Nanobody substitutions against a fungal small nuclear ribonucleoprotein G

The target is small nuclear ribonucleoprotein G from Ascomycota, the sac fungi; the sequence used may be one domain of it. This protein belongs to the Sm family, whose members form a ring around RNA in the splicing machinery.

Target sequence: MAPAQPELKKYLDKRLFVQLNGSRQVVGVLRGYDVFLNIVLDEAFEEKDGGQKVPLGMVAIRGNSVVMLEALERIGGDDRR

The patch of interest is built mostly from strands, with R15, F17, V27, F45, E47, G51, K53, M68, E70 and A71, and is completed by the loop residues D49, G50, L72, E73 and R74. It mixes greasy side chains with charges of both signs, so a binder has to satisfy several kinds of chemistry at once.

The binder is a nanobody, a single antibody domain that usually grips its target with three loops, CDR1, CDR2 and CDR3. Residues are numbered sequentially along each chain, not by an antibody scheme.

Starting nanobody: QVQLVESGGGLVQAGGSLRLSCAASGSIDDIYKWGWYRQAPGKQRELVAAIFLSGRIRYADSVKGRFTLSRDNAKNTVYLQMNSLKPEDTAVYYCNVDSDGDYWGQGTQVTVSS

Predicted starting complex, target first:
Amino acid sequence: MAPAQPELKKYLDKRLFVQLNGSRQVVGVLRGYDVFLNIVLDEAFEEKDGGQKVPLGMVAIRGNSVVMLEALERIGGDDRR
Amino acid sequence: QVQLVESGGGLVQAGGSLRLSCAASGSIDDIYKWGWYRQAPGKQRELVAAIFLSGRIRYADSVKGRFTLSRDNAKNTVYLQMNSLKPEDTAVYYCNVDSDGDYWGQGTQVTVSS
């Protein structure tokens, strides 16, 4: 189940956890996105079930593969002065 | 350098409960994920439960409804409350912190007898 069109602008340059279809999980820094949730992550890795991390570098992820996005850093405006 | 101290493992009869603790010491900033993995003899290590920076908690399907993960930020400690234990929960349980590095505890044995 993909999230409703979230406002991704505030996540730019923030580390995200991304749940994909097929029980795959990717962590990386958001560098770009479009209105269809196609996203570009940098410094990315895939997290395997046993905790092993497989480096991916910079990757593009199709929006239709995204089940959930979660920020792993504080989002600007809430805690920054 | 992060050090993890696990406690609370032991021998318990099926249907019983145990509470695991993992206290972290050293410099701990920007923890992305903190939780527990387990490994039974001859099996791959698997995620049991983890809490993310957002406060979201993920559980393995095999433990949902029986295990509860919680975090005490003041004590830099996570707890795994394990209820309704089954023999198949027998494993070494490892605490894991994912932050500026990937840190693992020494493991604590949980044995559930029938």
């Amino acid at each position: 189940m993909a999230p409703a069109q979230p406002e991704l602008k505030k996540y730019l340059d923030k580390r995200l956890f991304v749940q994909l279809n097929g029980s795959r999980q990717v962590v990386g820094v958001l560098r770009g996105y479009d209105v269809f949730l196609n996203i570009v992550l940098d410094e990315a890795f895939e997290e395997k079930d046993g905790g092993q991390k497989v480096p991916l570098g910079m990757v593009a992820i199709r929006g239709n593969s995204v089940v959930m996005l979660e920020a792993l850093e504080r989002i600007g405006g809430d805690d920054r002065r | 350098q992060v050090q993890l101290v696990e406690s609370g493992g032991g021998l318990v009869q099926a249907g019983g409960s145990l509470r695991l603790s993992c206290a972290a010491s050293g410099s701990i900033d920007d923890i992305y994920k903190w939780g527990w993995y387990r490994q039974a003899p001859g099996k791959q290590r698997e995620l049991v439960a983890a809490i993310f920076l957002s406060g979201r908690i993920r559980y393995a399907d095999s433990v949902k409804g029986r295990f509860t993960l919680s975090r005490d930020n003041a004590k830099n400690t996570v707890y795994l409350q394990m209820n309704s234990l089954k023999p198949e929960d027998t494993a070494v349980y490892y605490c894991n912190v994912d932050s500026d590095g990937d840190y693992w505890g020494q493991g604590t044995q949980v044995t559930v007898s029938s």

No measurements stand behind what follows: every structure, contact and effect on binding is computed. The starting design had no modelled pose reliable enough to say which residues touched what. Each mutant below is compared with the running best at that point.

1. The first mutant carried F52E, a substitution in the binder's CDR2. It is predicted to bind more weakly than the starting design, which stayed the running best. Neither version had a pose good enough to show what residue 52 touched. The change swaps a large, greasy ring for a negative charge, which may suit a partly greasy, partly acidic surface poorly.

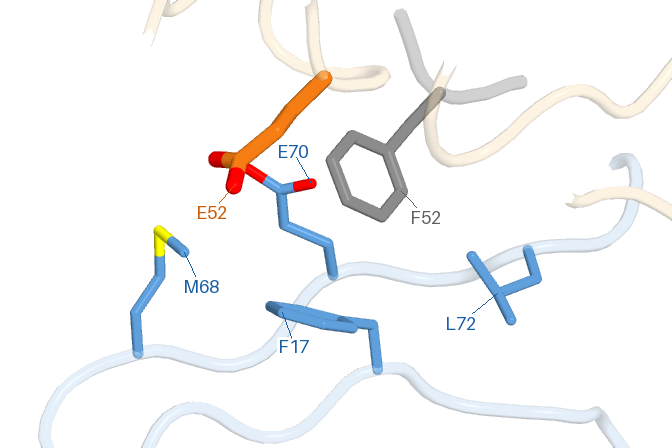
The F52E substitution in close-up, with the old side chain in gray, the new one in orange and target residues F17, M68, E70 and L72 in blue. Dashes in these pictures mark polar contacts in a single prediction; the discussion ignores those that don't recur across predictions.

2. Next came F52D together with S54H, both in CDR2. This double mutant is predicted to bind more weakly, and the start was kept. Contacts at both positions remained unresolved before and after. Aspartate brings the same kind of charge to position 52 as glutamate did, which may again be a poor fit, but the share due to histidine at 54 cannot be separated out.

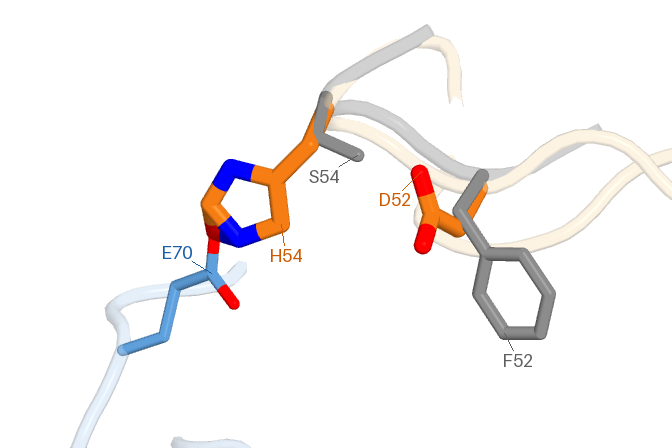
The F52D and S54H substitutions near target residue E70, with the old binder laid onto the new pose.

3. L53Y and S54N, neighbours in CDR2, were then tried as a pair. The prediction was weaker binding than the running best, so neither was carried forward. Leucine gave way to a larger aromatic residue with a hydroxyl, and serine to a bulkier polar one. With no dependable contacts for either version, the model offers no explanation, and the two effects cannot be told apart.

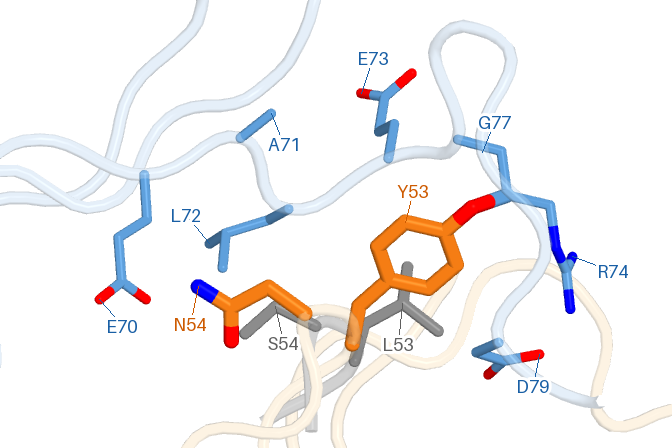
The L53Y and S54N substitutions, drawn with target residues including E70, L72, E73 and R74.

4. F52Y returned to position 52 in CDR2, this time keeping the aromatic ring and adding only a hydroxyl. It is predicted to bind about as tightly as the running best, and phenylalanine stayed. The contacts of both side chains were still uncertain. The similar result may simply reflect how alike the two residues are in size and aromatic character.

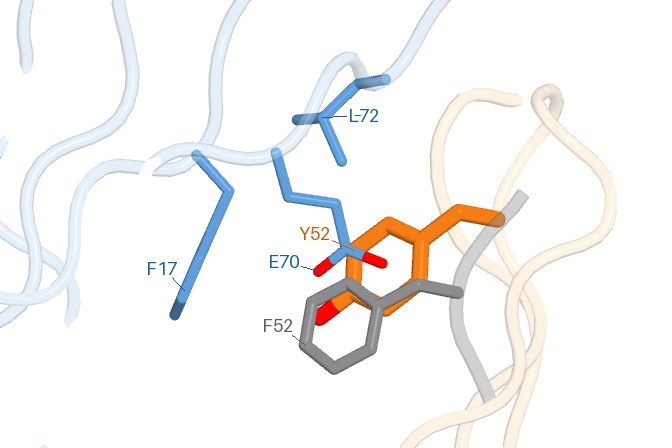
The F52Y substitution beside target residues F17, E70 and L72.

5. In the L53I mutant, one greasy CDR2 side chain replaced another of the same size but different branching. Predicted binding was essentially unchanged, and the starting design remained the running best. No trustworthy contact was available for leucine or isoleucine. So conservative a swap, preserving both size and greasiness, might be expected to matter little.

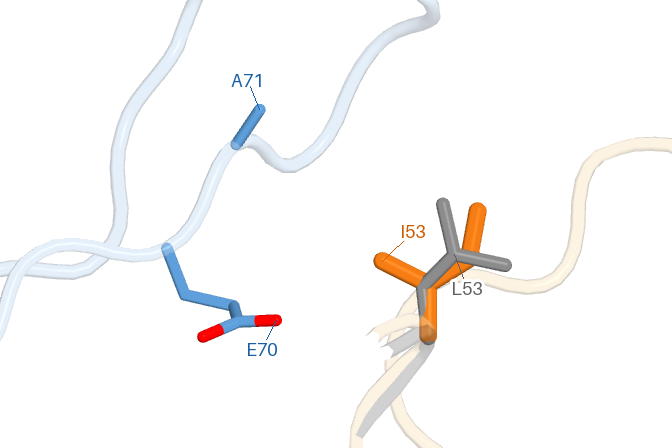
The L53I substitution near target residues E70 and A71, with the old binder laid onto the new pose.

6. Y32L moved the search to CDR1, replacing a tyrosine with a greasy residue that has neither a ring nor a hydroxyl. This mutant is predicted to bind more weakly, so Y32 was retained. What the residue touched could not be read reliably in either model. One possible reason is that the site makes use of tyrosine's aromatic ring, its hydroxyl or both.

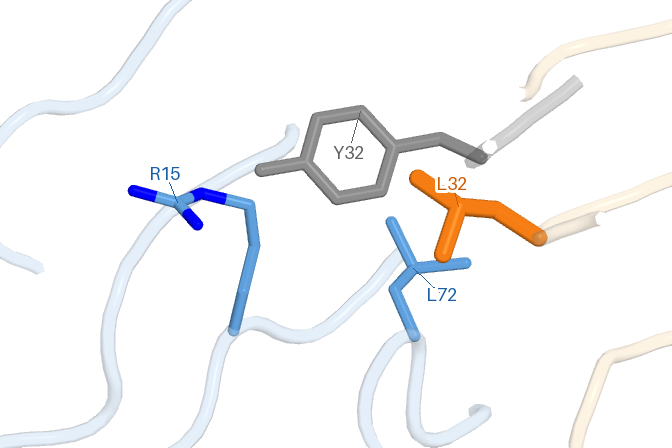
The Y32L substitution with target residues R15 and L72.

7. The same CDR1 position next received glutamate, as Y32E. Weaker binding than the running best is predicted here too, and tyrosine was kept. The poses were again too uncertain to assign contacts. Glutamate is flexible and negatively charged where tyrosine is aromatic and neutral, so the loss of the ring may be part of the cost.

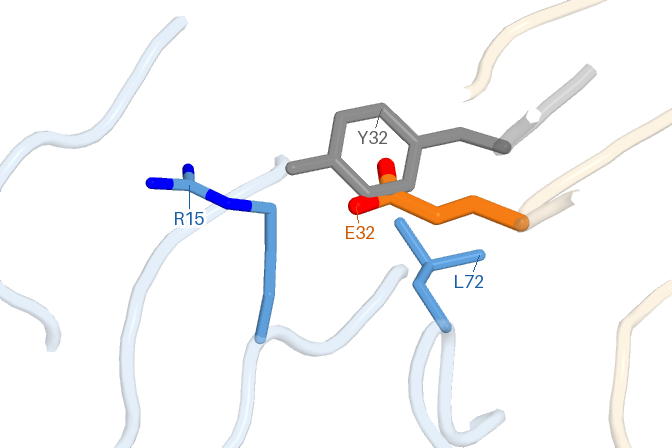
The Y32E substitution with target residues R15 and L72.

8. Y32D placed a shorter acid at this point in CDR1. Compared with the running best, the mutant is predicted to bind more weakly, and it was set aside. No reliable contacts could be compared. Like the other replacements tried here, aspartate lacks an aromatic ring, which is the simplest available inference.

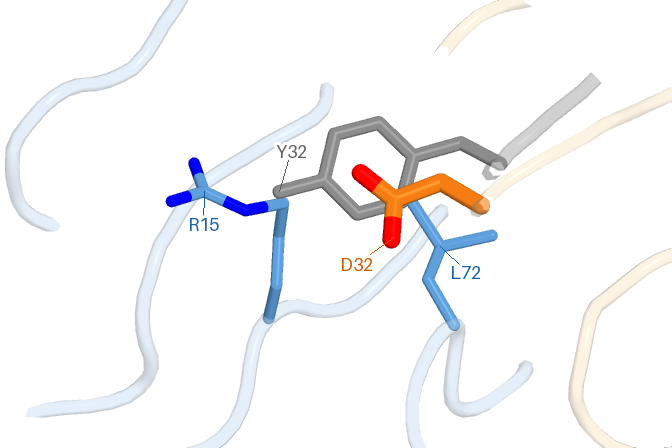
The Y32D substitution with target residues R15 and L72.

9. D102V, in CDR3, exchanged a negatively charged side chain for a greasy one. It is predicted to bind more weakly than the starting design, which therefore still stood. The models gave no firm contact for either residue. Losing a charge that could pair with a basic residue on the target might explain the drop, though nothing in these poses could confirm it.

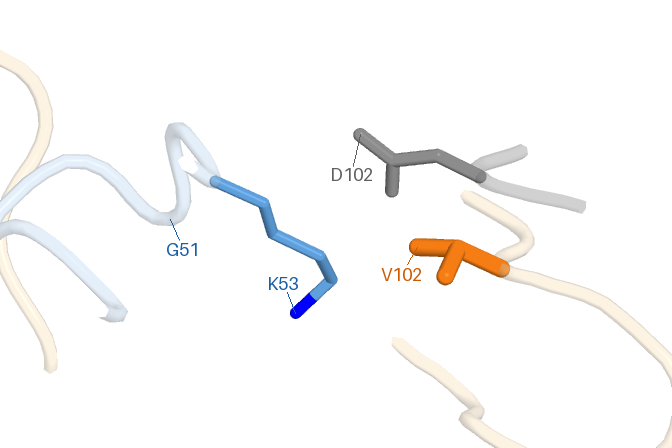
The D102V substitution near target residues G51 and K53.

10. K33R, in CDR1, replaced one positively charged residue with another. This mutant is predicted to bind more tightly, so R33 was carried forward in a new running best. The lysine had no dependable contacts to compare, but the arginine was modelled in a salt bridge with the target's E47, while also lying near the like charge of K53. Arginine's broader charged group may engage an acid more fully than lysine's.

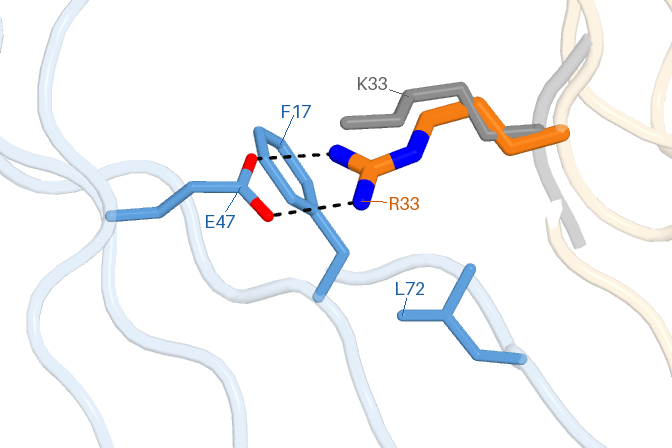
The K33R substitution with target residues F17, E47 and L72, with the old binder laid onto the new pose.

11. With R33 in place, L53D put a negative charge in CDR2. The result is predicted to bind more weakly than the running best, and L53 stayed. Leucine had made no steady contact with the target in the running best's pose, and the aspartate mutant had no pose secure enough to interpret. The contacts therefore do not explain the loss.

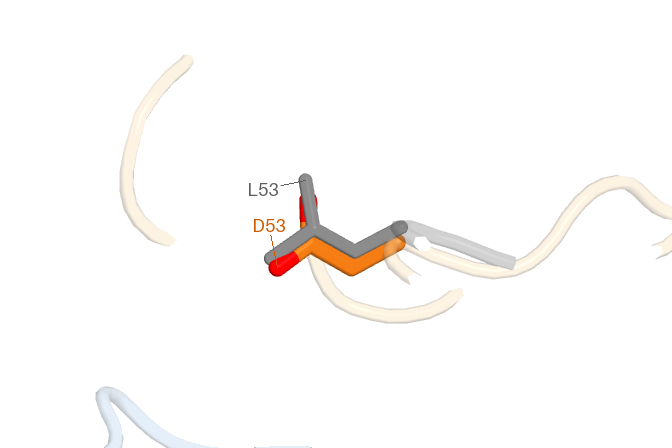
The L53D substitution laid onto the earlier design's pose, with no target residue close enough to be drawn.

12. F52Y was tested again in CDR2, now alongside R33. It is predicted to bind more weakly, and F52 was retained. In the running best, phenylalanine packed against F17, M68, E70 and L72; the tyrosine's contacts could not be determined. The added hydroxyl may be unwelcome among largely greasy neighbours, but this reading is tentative, since the same swap made little difference before R33 arrived.

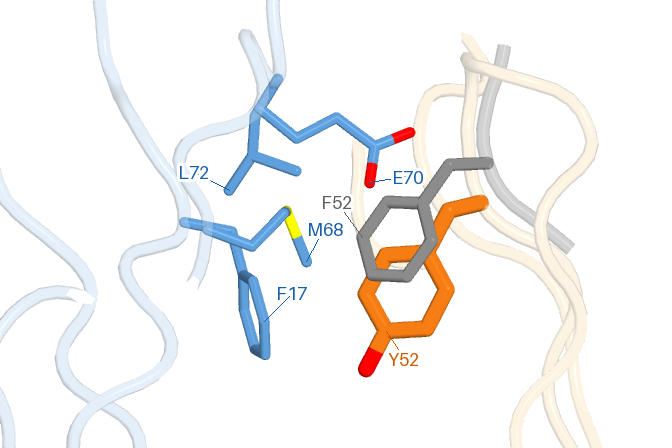
The F52Y substitution with target residues F17, M68, E70 and L72.

13. This mutant combined Y32D in CDR1 with R58Q in CDR2. Its predicted binding is weaker than that of the running best, which was left unchanged. Y32 had packed against L72, E73 and R74, and its side chain had hydrogen-bonded to the backbone of R74; R58 had rested on F17. Neither replacement had a dependable pose. Losing tyrosine's ring and hydroxyl may contribute, but the part played by R58Q is unknown.

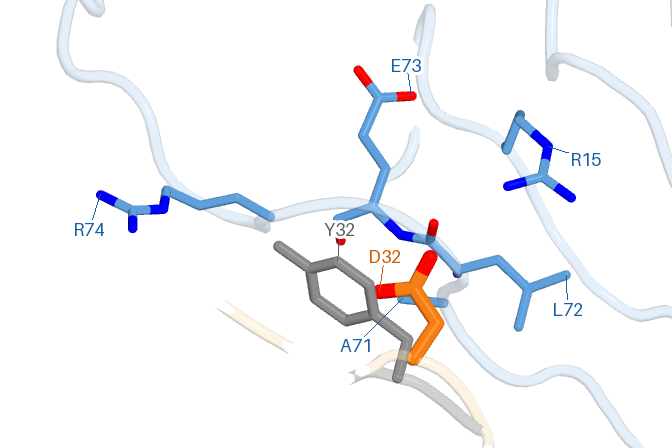
The Y32D substitution laid onto the earlier design's pose, with target residues R15, A71, L72, E73 and R74.

14. R33V removed the positive charge at position 33 of CDR1. The mutant is predicted to bind much more weakly, and R33 was kept. The arginine had formed a salt bridge with E47 despite the like charge of K53 nearby, whereas no trustworthy pose was found for valine. An uncharged side chain cannot form that salt bridge, which is a likely reason for the large drop.

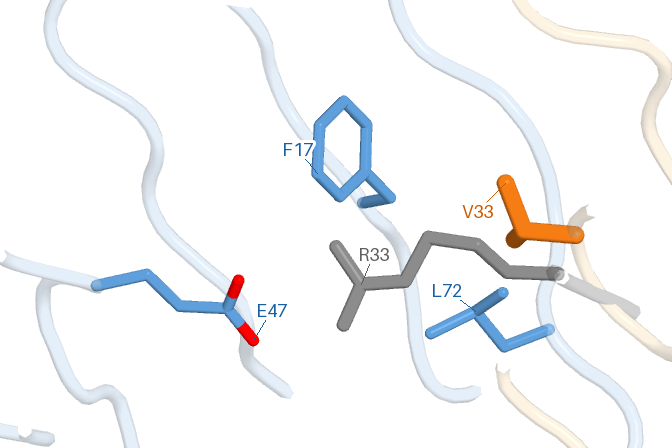
The R33V substitution with target residues F17, E47 and L72.

15. F52A and R56S together trimmed two bulky CDR2 side chains. The pair is predicted to bind more tightly, and both were carried forward. F52 had packed on F17, M68, E70 and L72, while A52 kept only L72. R56 had packed on M68 and formed a salt bridge with E70; S56 made a hydrogen bond to E70 instead. The pose also shifted. Y32 packed on R15 but lost its contacts with E73 and the backbone of R74, and D30 lost a salt bridge with R74. Meanwhile L53 gained a backbone-to-backbone hydrogen bond with L72, and the side chain of S54 one to the backbone of A71. Smaller side chains may have let the loop settle differently, but neither substitution can be credited alone.

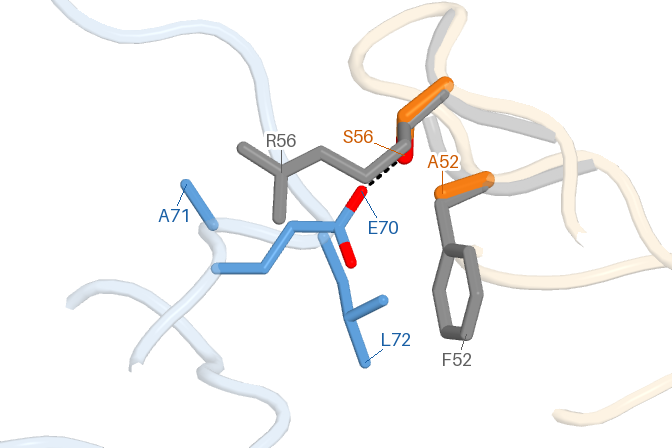
The F52A and R56S substitutions with target residues E70, A71 and L72, with the old binder laid onto the new pose.

16. S56G then took away the remaining side chain at position 56 in CDR2. Predicted binding was about as tight as before, and S56 was retained. The serine's hydrogen bond to E70 was replaced by little more than glancing contact, while W104, in the framework, packed on G51. The hydrogen bond may contribute only modestly by itself.

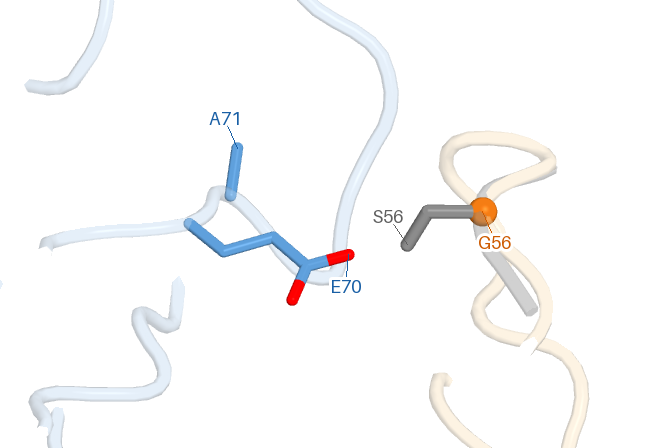
The S56G substitution near target residues E70 and A71.

17. Y32H in CDR1 was paired with D98S in CDR3. This mutant is predicted to bind much more weakly than the running best and was not carried forward. Y32 had packed on R15 and L72; histidine kept R15, adding a hydrogen bond, but lost L72. D98 had formed a salt bridge with K53 despite sitting near the like charge of E47, and serine scarcely reached K53. Losing that charge pair may have hurt, though the two substitutions cannot be separated.

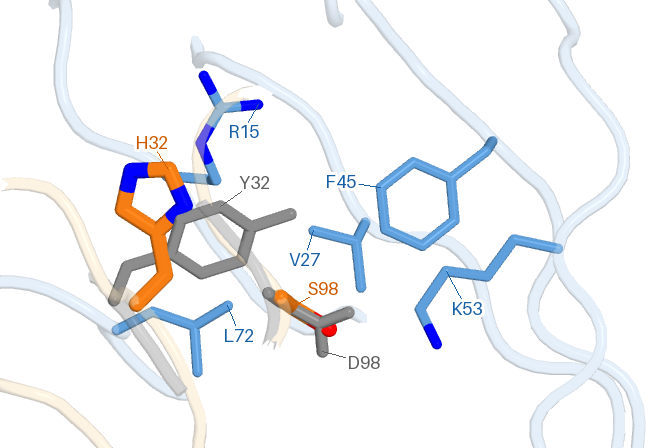
The Y32H and D98S substitutions with target residues R15, V27, F45, K53 and L72.

18. L53D was tried once more in CDR2, now with A52 and S56 as neighbours. It is predicted to bind more tightly, and D53 was carried forward. Leucine had packed on E73 and shared a backbone-to-backbone hydrogen bond with L72. Aspartate kept that bond, and its backbone made another to R74; W104 also packed on G51. A negative charge may suit the area near basic R74. The same swap was unfavourable in the earlier pose, where position 53 had no steady contact.

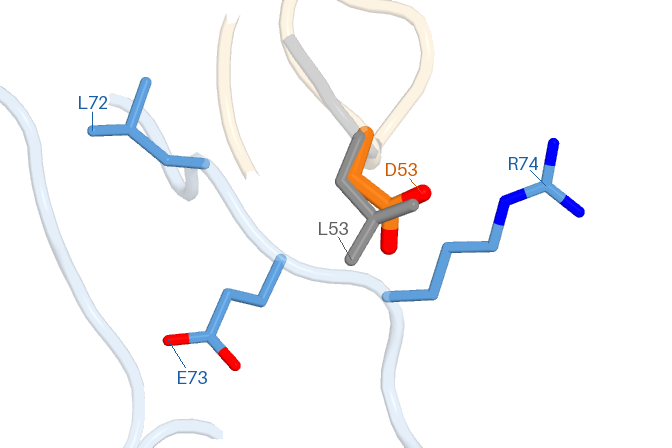
The L53D substitution with target residues L72, E73 and R74.

The overall best design is this last running best, which differs from the start by K33R, F52A, L53D and R56S. It is predicted to bind far more tightly than the starting nanobody, although confidence in its modelled interface is only moderate.

Final nanobody: QVQLVESGGGLVQAGGSLRLSCAASGSIDDIYRWGWYRQAPGKQRELVAAIADSGSIRYADSVKGRFTLSRDNAKNTVYLQMNSLKPEDTAVYYCNVDSDGDYWGQGTQVTVSS

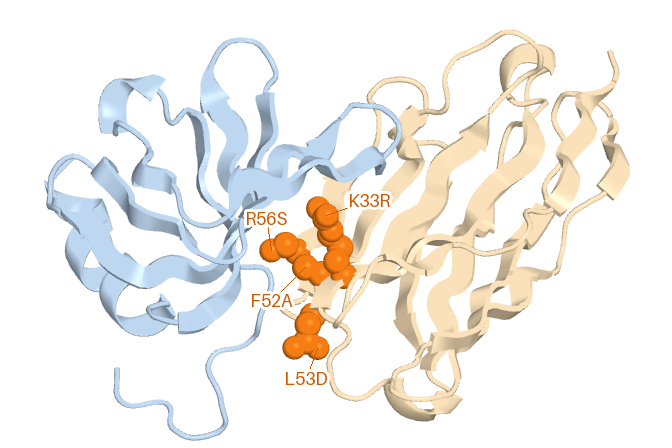
The whole final complex, with the target in pale blue, the binder in pale orange and the side chains that differ from the start as orange spheres.

What does this target want from a binder? In CDR1, the predictions favor tyrosine at position 32, where it packs on R15 and L72; every mutant that replaced it was predicted to bind more weakly, though some carried a second substitution. Position 33 favors arginine, which can pair with E47, and losing its charge was costly.

CDR2 seems to prefer compact side chains at two positions. Alanine at 52 sits against L72, and serine at 56 hydrogen-bonds to E70, but these arrived together, and glycine at 56 did about as well. Acids at 52 are best avoided. Aspartate at 53 is favored only in the final setting, so it should not be treated as a general rule. The side chain of S54 bonds to the backbone of A71, and R58 packs on F17 and pairs with E70; both look worth keeping, although neither was tested alone.

In CDR3, D98 and D102 both form salt bridges with K53, which argues for keeping acids there. The evidence for D102 comes from a single substitution made before the pose was reliable, and for D98 from a paired one. The framework residues Y37, R45 and W104 add contacts around G50 and G51, but were never varied.

The broader lesson is to match charges across the interface, keep the tyrosine in CDR1, and retest a CDR2 substitution whenever the pose changes.